# Fitting a minibinder to a probable antidote protein

How can a binder cover exposed hydrophobic side chains while satisfying the charges around them? This site on a probable addiction module antidote protein from the Telluria group mixes aromatic and aliphatic residues with acidic and basic ones. An 87-residue minibinder meets it with two helices. All structures and binding outcomes here are computed, and none is measured.

Target sequence: METAENPVANDQFDIERIKALPKYEAADYLRTEEALVAFINEFLADSDATMFAEAILVACKAKGMTEVASKAGIARESLYKALRPQSQPRFDTILKVLHAIGLRLVVQPICAESSDRSLGNGTTS

Starting binder: SPYAVVDADGNIVVALGGEALIVRPDGSIEARPSDAPGKESLAAKARLHIQIRRALEKNEEMSPEAKERVLDELRRRLQYRAERLAQ

Structure prediction before any mutation:
């Protein structure tokens, strides 16, 4: 009696509900500027350039590939080819795309485990 | 924070605030729930999608078609978890 026959306790029921869900893409989570900025910054911190190019492509999809390509002055297919994982996009392409999605890069020093000190907020006192 | 990595046995471990999804090399998926799961930020959810795709590309046992099916299932499981936690 204690184990209710609820969906949580029944893997078969949960599997069927899971299969019925729509197919979500990474870009579906990046509809706000705050989420988009946080997402890009995670990949800048990672130092993996191939993941950064793919992250930019996801951001382009979130903003709309056709609109981004138009704003960046790049053909839509060329934008995709420049950012796919096997590509090494030129840095000026990265800057044009970021500007087209409403972002710019800023440089900050790398700090040890207390990296938030660069913001000028008081120290941990 | 949440992450996806390939372990020494070739499993993909998707760690989610104490919970985990484990993808074995043959593509089977096992869920390991937690008593007190945490929510992921929107940025972390998007990052996990990239990490999972990259982890699947490292697998040498699955066909490309099997990898696509596993990727789709993992995406749906992550969304189901997010909806459950939003209650």
């Amino acid at each position: 009696m204690e184990t209710a026959e609820n969906p949580v306790a029944n893997d078969q029921f949960d599997i069927e509900r899971i299969k019925a869900l729509p197919k979500y893409e990474a870009a579906d989570y990046l509809r706000t500027e705050e989420a988009l900025v946080a997402f890009i910054n995670e990949f800048l911190a990672d130092s993996d350039a191939t993941m950064f190019a793919e992250a930019i492509l996801v951001a382009c999809k979130a903003k709309g590939m056709t609109e981004v390509a138009s704003k960046a002055g790049i053909a839509r297919e060329s934008l995709y080819k420049a950012l796919r994982p096997q590509s090494q996009p030129r840095f000026d392409t990265i800057l044009k795309v970021l500007h087209a999605i409403g972002l710019r890069l800023v440089v900050q020093p790398i700090c040890a485990e207390s990296s938030d000190r660069s913001l000028g907020n008081g120290t941990t006192s | 924070s949440p992450y996806a990595v390939v372990d020494a046995d070739g499993n993909i471990v998707v760690a989610l605030g104490g919970e985990a999804l484990i993808v074995r090399p043959d593509g089977s998926i096992e869920a390991r729930p937690s008593d007190a799961p945490g929510k992921e930020s929107l940025a972390a959810k998007a990052r996990l999608h990239i990490q999972i795709r990259r982890a699947l590309e490292k697998n040498e046992e699955m066909s490309p078609e099997a990898k696509e099916r596993v990727l789709d299932e993992l995406r749906r499981r992550l969304q189901y978890r997010a909806e459950r936690l939003a209650q």

Each trial mutates the template, meaning the best design so far, and is compared with it.

## The binder's two helices

Trial 1. What follows from mutating Arg47 to Trp in helix 1 and Tyr80 to Lys in helix 2?

Prediction: A large loss, with no reliable binding mode. In the template, Arg47 forms a salt bridge with target Glu42 and touches Phe43, while binder Tyr80 hydrogen-bonds to target Asp14 and covers Arg17, Ile18 and Leu21. Either mutation could be responsible.

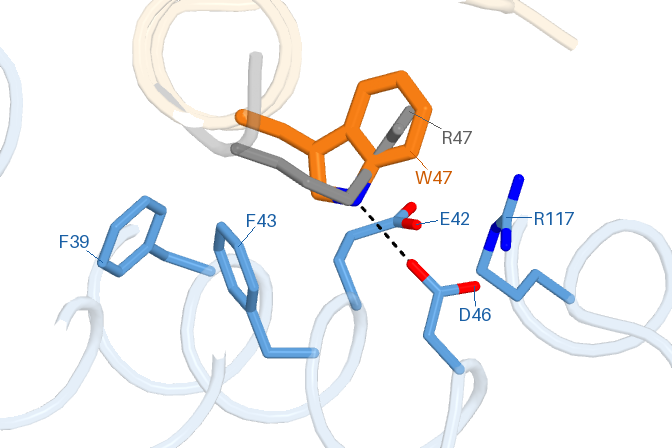
Arg47 to Trp near target Glu42 and Phe43, with the old side chain gray, the new orange and target residues blue. In every panel, a dashed line is a polar contact in that particular model; a bond that most other predictions lack is treated as absent in the text.

Trial 2. How do Leu42 to Ile in helix 1 and Glu83 to Lys in helix 2 fare?

Prediction: Modelled binding suffers a large loss, and the binder's placement is uncertain. Leu42 normally rests against target Tyr29 and Ala35, and binder Glu83 pairs with target Arg17. Altered branching or reversed charge may disturb these contacts.

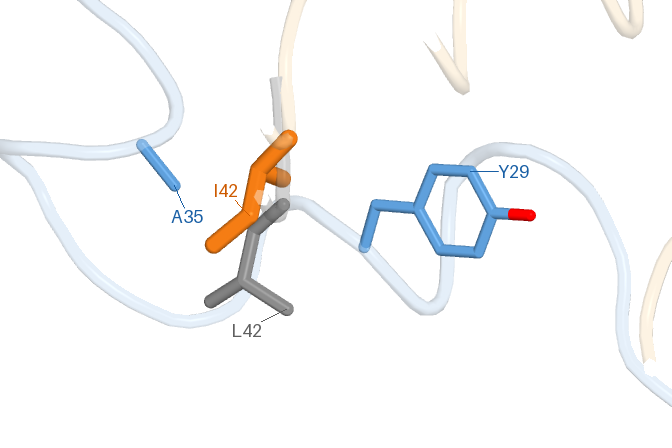
Leu42 to Ile beside target Tyr29 and Ala35.

Trial 3. What about Arg54 to His in helix 1, with Tyr80 to Ile?

Prediction: Another large loss, without a dependable complex. Arg54 hydrogen-bonds to target Thr50, touches Met51 and pairs with Glu54. Shorter, mostly neutral histidine probably cannot do all this, and isoleucine lacks the hydroxyl that reaches target Asp14.

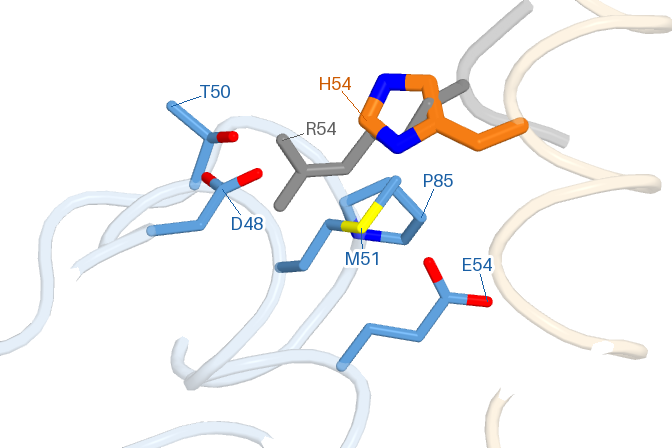
Arg54 to His near target Thr50, Met51 and Glu54.

Trial 4. What if both mutations fall in helix 1, Arg53 to His and Arg54 to Met?

Prediction: The computed loss is large, and no convincing arrangement emerges. Both arginines form salt bridges with target Glu54 in the template, suggesting that this acidic patch needs some positive charge opposite it.

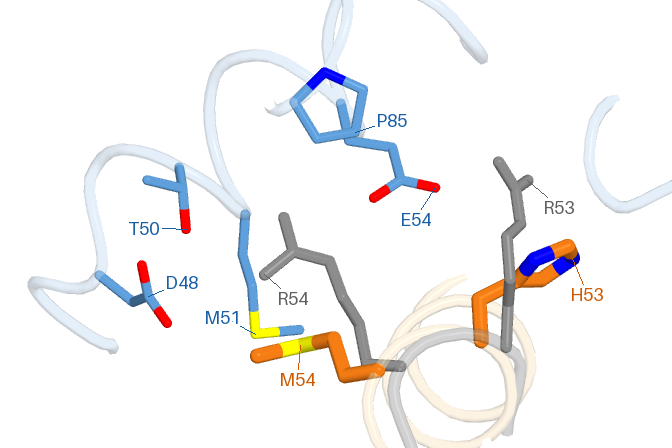
Arg53 to His and Arg54 to Met, overlaid on the earlier pose, near target Asp48 and Glu54.

## Around the target's tyrosines and adjoining loop

Trial 5. What comes of Ala46 to Leu in helix 1 and Arg76 to Phe in helix 2?

Prediction: A large loss, leaving the interface unresolved. Ala46 fits against target Ala26, Leu30 and Phe39, where leucine may be too bulky. Binder Arg76 lies along target Ile18 and Lys19 and hydrogen-bonds to the Leu21 backbone, which a phenyl ring cannot do. This trial cannot separate the two effects.

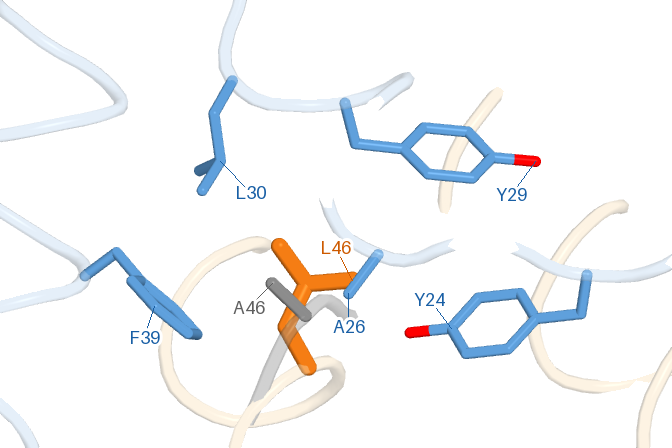
Ala46 to Leu among target Ala26, Leu30 and Phe39.

Trial 6. How does helix 2 respond to Tyr80 to Ser and Glu83 to Arg?

Prediction: It brings a large loss in expected binding, with no trustworthy placement. Serine offers little of tyrosine's surface, and the new arginine could repel target Arg17, the former partner of binder Glu83.

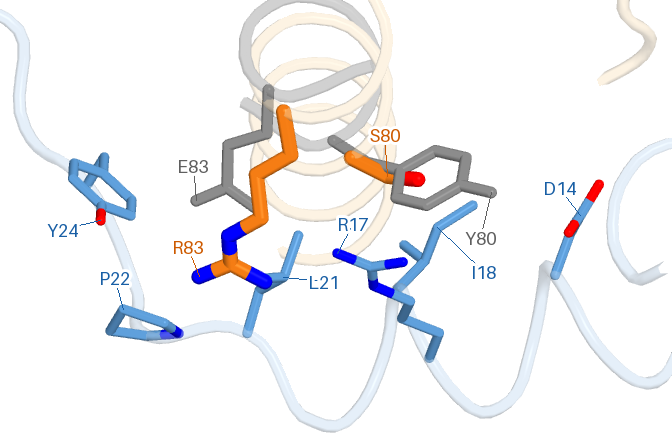
Tyr80 to Ser and Glu83 to Arg, overlaid on the earlier pose, near target Asp14, Arg17 and Ile18.

Trial 7. What happens with His49 to Met in helix 1 and Arg76 to Tyr?

Prediction: Again a large loss, and the new contacts cannot be read reliably. The pair replaces a histidine nestled against target Glu25, Ala26 and Tyr29, and the arginine bonded to the target backbone. Either may matter.

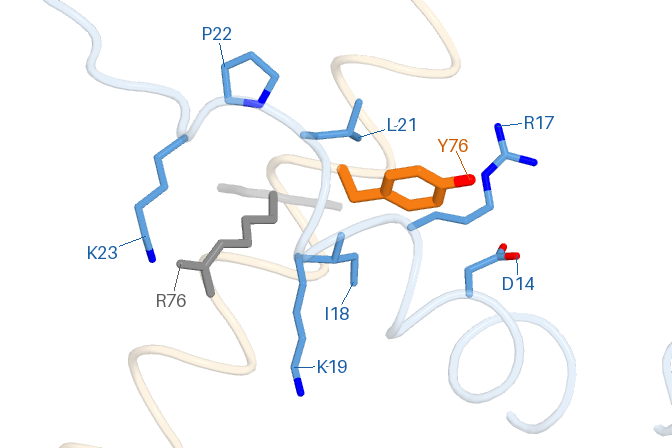
Arg76 to Tyr near target Ile18, Lys19 and Leu21.

Trial 8. What results from Lys45 to Leu in helix 1 with Arg76 to Phe?

Prediction: A large gain, making this the template. Lys45 leans on target Tyr29, whereas its leucine replacement only grazes target Tyr24. Binder Phe76 keeps contact with target Ile18 but gives up the backbone bond.

These thinner contacts do not explain the gain, though changes nearby might. The backbone of binder Ala46 now hydrogen-bonds to target Tyr24, and binder Arg75 lies against that ring, while Ala46 leaves target Ala26 and Leu30. Since Phe76 is tolerated here, Leu46 becomes the likelier culprit in trial 5.

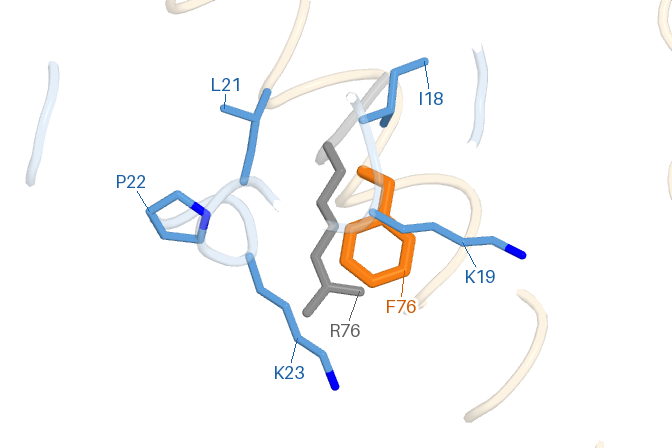
Arg76 to Phe near target Ile18, Leu21 and Lys23.

Trial 9. On this template, what do Leu42 to Tyr and Glu83 to Lys do?

Prediction: Essentially no change, so the template stays. Tyr42 touches target Tyr29 as leucine does. Binder position 83 trades a hydrogen bond to target Tyr29 for contact with Leu21. Glu83 no longer pairs with target Arg17 in this template, which may be why charge reversal is tolerated.

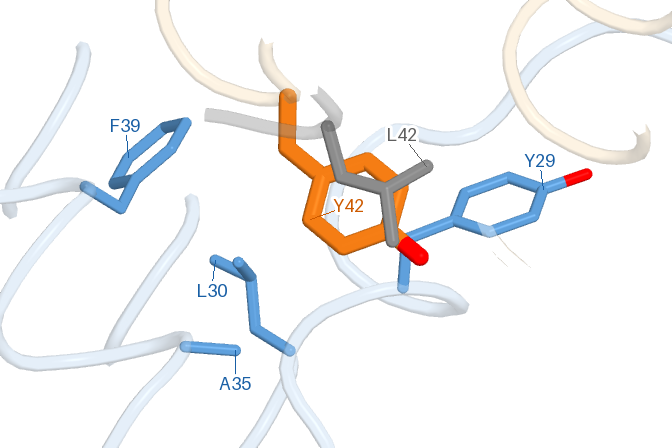
Leu42 to Tyr near target Tyr29, Ala35 and Phe39.

Trial 10. What is the effect of Ala20 to Arg in strand 3 with Ala46 to Gly?

Prediction: A gain, and both mutations carry forward. Position 20 has no lasting target contact in either form. Gly46 loses contact with target Phe39 but keeps the backbone bond to Tyr24. The binder shifts, and its Arg75 gains a hydrogen bond to the target's Tyr24 backbone and a salt bridge with Glu25. Removing a methyl may permit this settling, but glycine's contribution is not isolated.

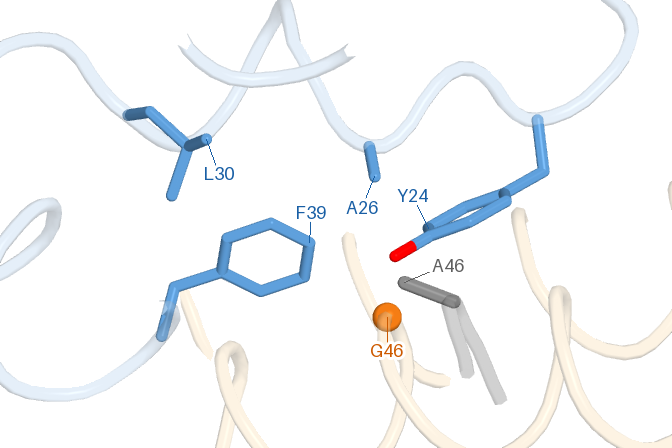
Ala46 to Gly near target Tyr24 and Phe39.

## The acidic patch and the helix 2 flank

Trial 11. Where do Arg54 to Tyr and Tyr80 to Ala lead?

Prediction: Expected binding stays level, and neither is kept. Tyr54 exchanges a salt bridge with target Asp48 and a hydrogen bond to Thr50 for packing across Thr50, Met51 and Glu54. Binder Ala80 lets go of target Leu21. The binder shifts, and its Glu83 hydrogen-bonds to target Tyr29, perhaps helping to offset the losses.

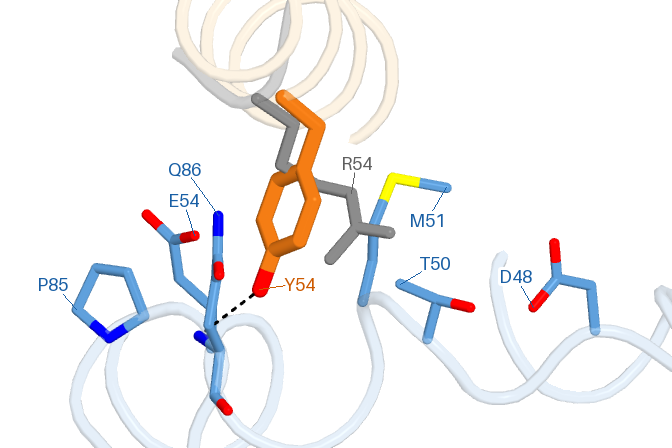
Arg54 to Tyr near target Asp48, Thr50, Met51 and Glu54.

Trial 12. How about Glu57 to Arg in helix 1 with Phe76 to Tyr?

Prediction: The pair yields a gain and becomes the template. Glu57 merely brushes target Pro85 and Gln86. In the shifted complex, binder Arg57 rests on target Pro85 and forms a salt bridge with Glu54. Binder Tyr76 only skims target Leu21, giving up phenylalanine's contacts with Ile18, Lys19 and Lys23. Better charge matching is a plausible cause, although neither mutation is tested alone.

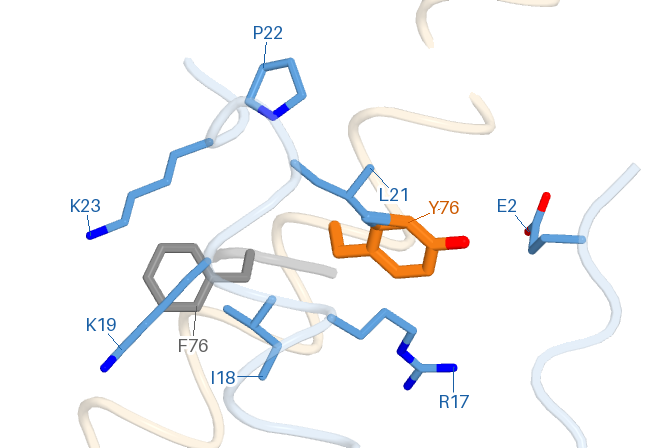
Phe76 to Tyr near target Ile18, Lys19, Leu21 and Lys23.

Trial 13. What follows from Ile50 to Phe and Arg57 to Ala, both in helix 1?

Prediction: A large loss. Phe50 retains isoleucine's contacts with target Phe43, Met51, Glu54 and Ala55 and adds Val58, but the binder moves and its Gln51 leaves target Met51. Binder Ala57 loses both the salt bridge and the proline contact. Crowding, lost charge or both may be at fault.

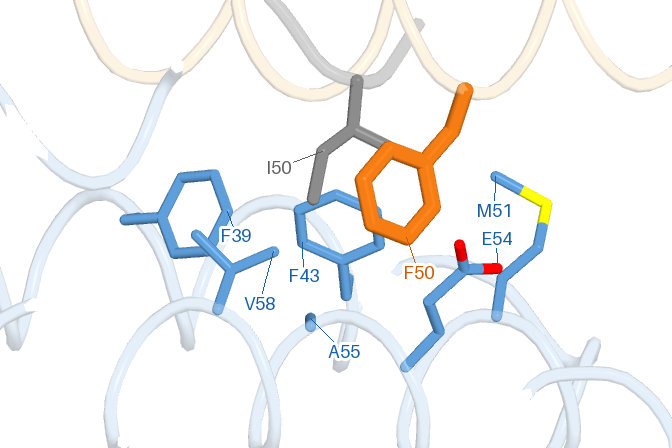
Ile50 to Phe among target Phe43, Met51, Ala55 and Val58.

Trial 14. How do Leu45 to Ile and Glu83 to Tyr compare with the template?

Prediction: They produce a loss. Ile45 presses more fully on target Tyr24, and binder Tyr83 meets target Leu21 in place of glancing contacts with Pro22 and Tyr29. The added packing leaves the result unexplained.

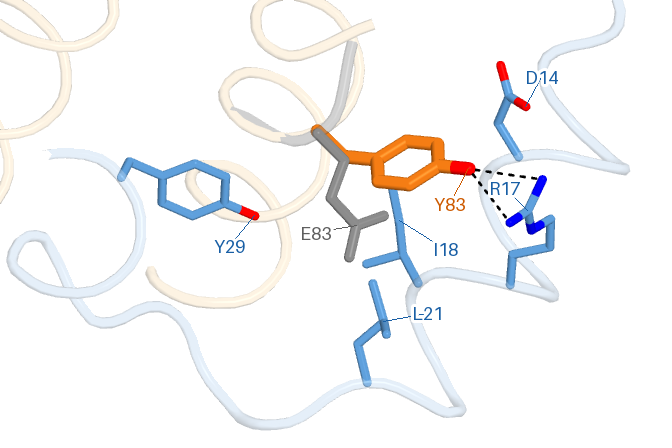
Glu83 to Tyr near target Leu21 and Tyr29, with the old binder overlaid on the new pose.

## Helix 2 and the periphery

Trial 15. What do Ser28 to Ala in strand 4 and Asp72 to Thr in helix 2 bring?

Prediction: No appreciable change, and the template stands. Position 28 makes no steady target contact either way. Thr72 forfeits aspartate's salt bridge with target Lys23, suggesting that this pairing contributes little.

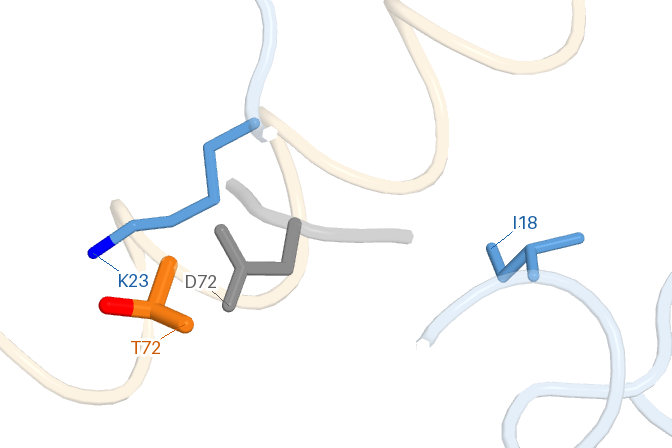
Asp72 to Thr near target Ile18 and Lys23.

Trial 16. What happens with Arg47 to Met and, in helix 2, Arg77 to Trp?

Prediction: Computed binding holds steady, so neither carries forward. Met47 still lies against target Glu42 and Phe43 but loses a salt bridge with Asp46. Binder position 77, previously unengaged, reaches target Phe13 and Ile18. New hydrophobic contact may balance the missing charge pair.

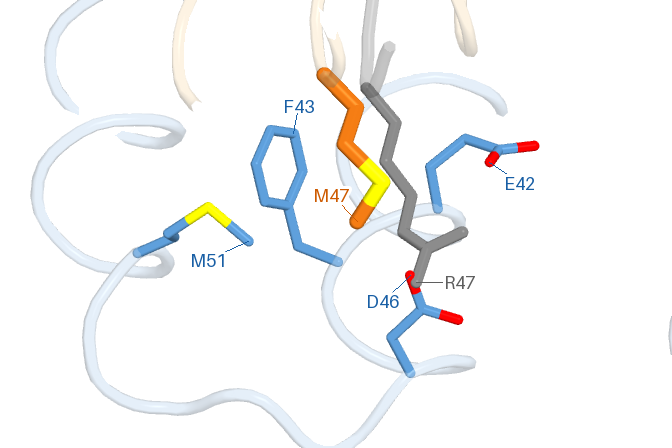
Arg47 to Met near target Glu42, Phe43 and Asp46.

Trial 17. What results from Gly38 to Ala in a binder loop with Tyr76 to Arg?

Prediction: A gain, and both are kept. Position 38 has no steady target contact before or after. Arg76 stretches along target Ile18, Lys19 and Lys23 and restores the hydrogen bond to the Leu21 backbone. Binder Arg75 adds a backbone-to-backbone bond with target Tyr24. A closer fit to this target loop probably helps, though Ala38 could contribute indirectly.

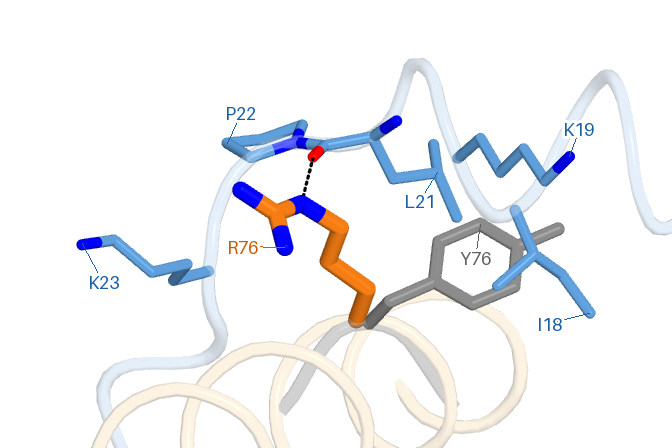
Tyr76 to Arg near target Ile18, Lys19, Leu21 and Lys23, with the old binder overlaid on the new pose.

## The whole interface

The design from trial 17 is the best overall, with a large predicted gain over the start and a confidently modelled interface. It carries Ala20 to Arg, Gly38 to Ala, Lys45 to Leu, Ala46 to Gly and Glu57 to Arg.

Final binder: SPYAVVDADGNIVVALGGERLIVRPDGSIEARPSDAPAKESLAALGRLHIQIRRALRKNEEMSPEAKERVLDELRRRLQYRAERLAQ

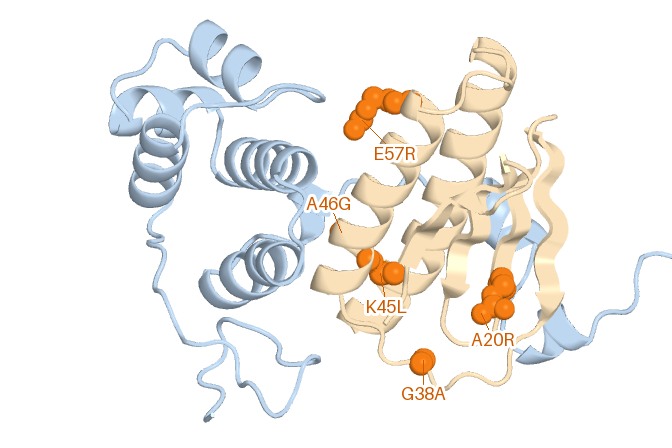
The final complex, with the target pale blue, the binder pale orange and side chains that differ from the start as orange spheres.

On binder helix 1, the predictions favor a tiny residue at 46, its backbone bonded to target Tyr24, and isoleucine at 50 against target Phe43 and Met51. Binder arginines at 47, 53, 54 and 57 meet the target's Asp46, Asp48 and Glu54, although Met47 and Tyr54 are each tolerated in a paired binder mutation.

On helix 2, they favor Arg75 and Arg76, whose long side chains both pack against the target loop and hydrogen-bond to its backbone. Binder Gln79 bonds to target Tyr29, and binder Tyr80 covers target Ile18 and Leu21.

They argue against extra bulk at binder positions 46 and 50, and against removing the arginines paired with target Glu54, though these warnings rest on paired mutations. Additional hydrophobic contact is no guarantee of a predicted gain.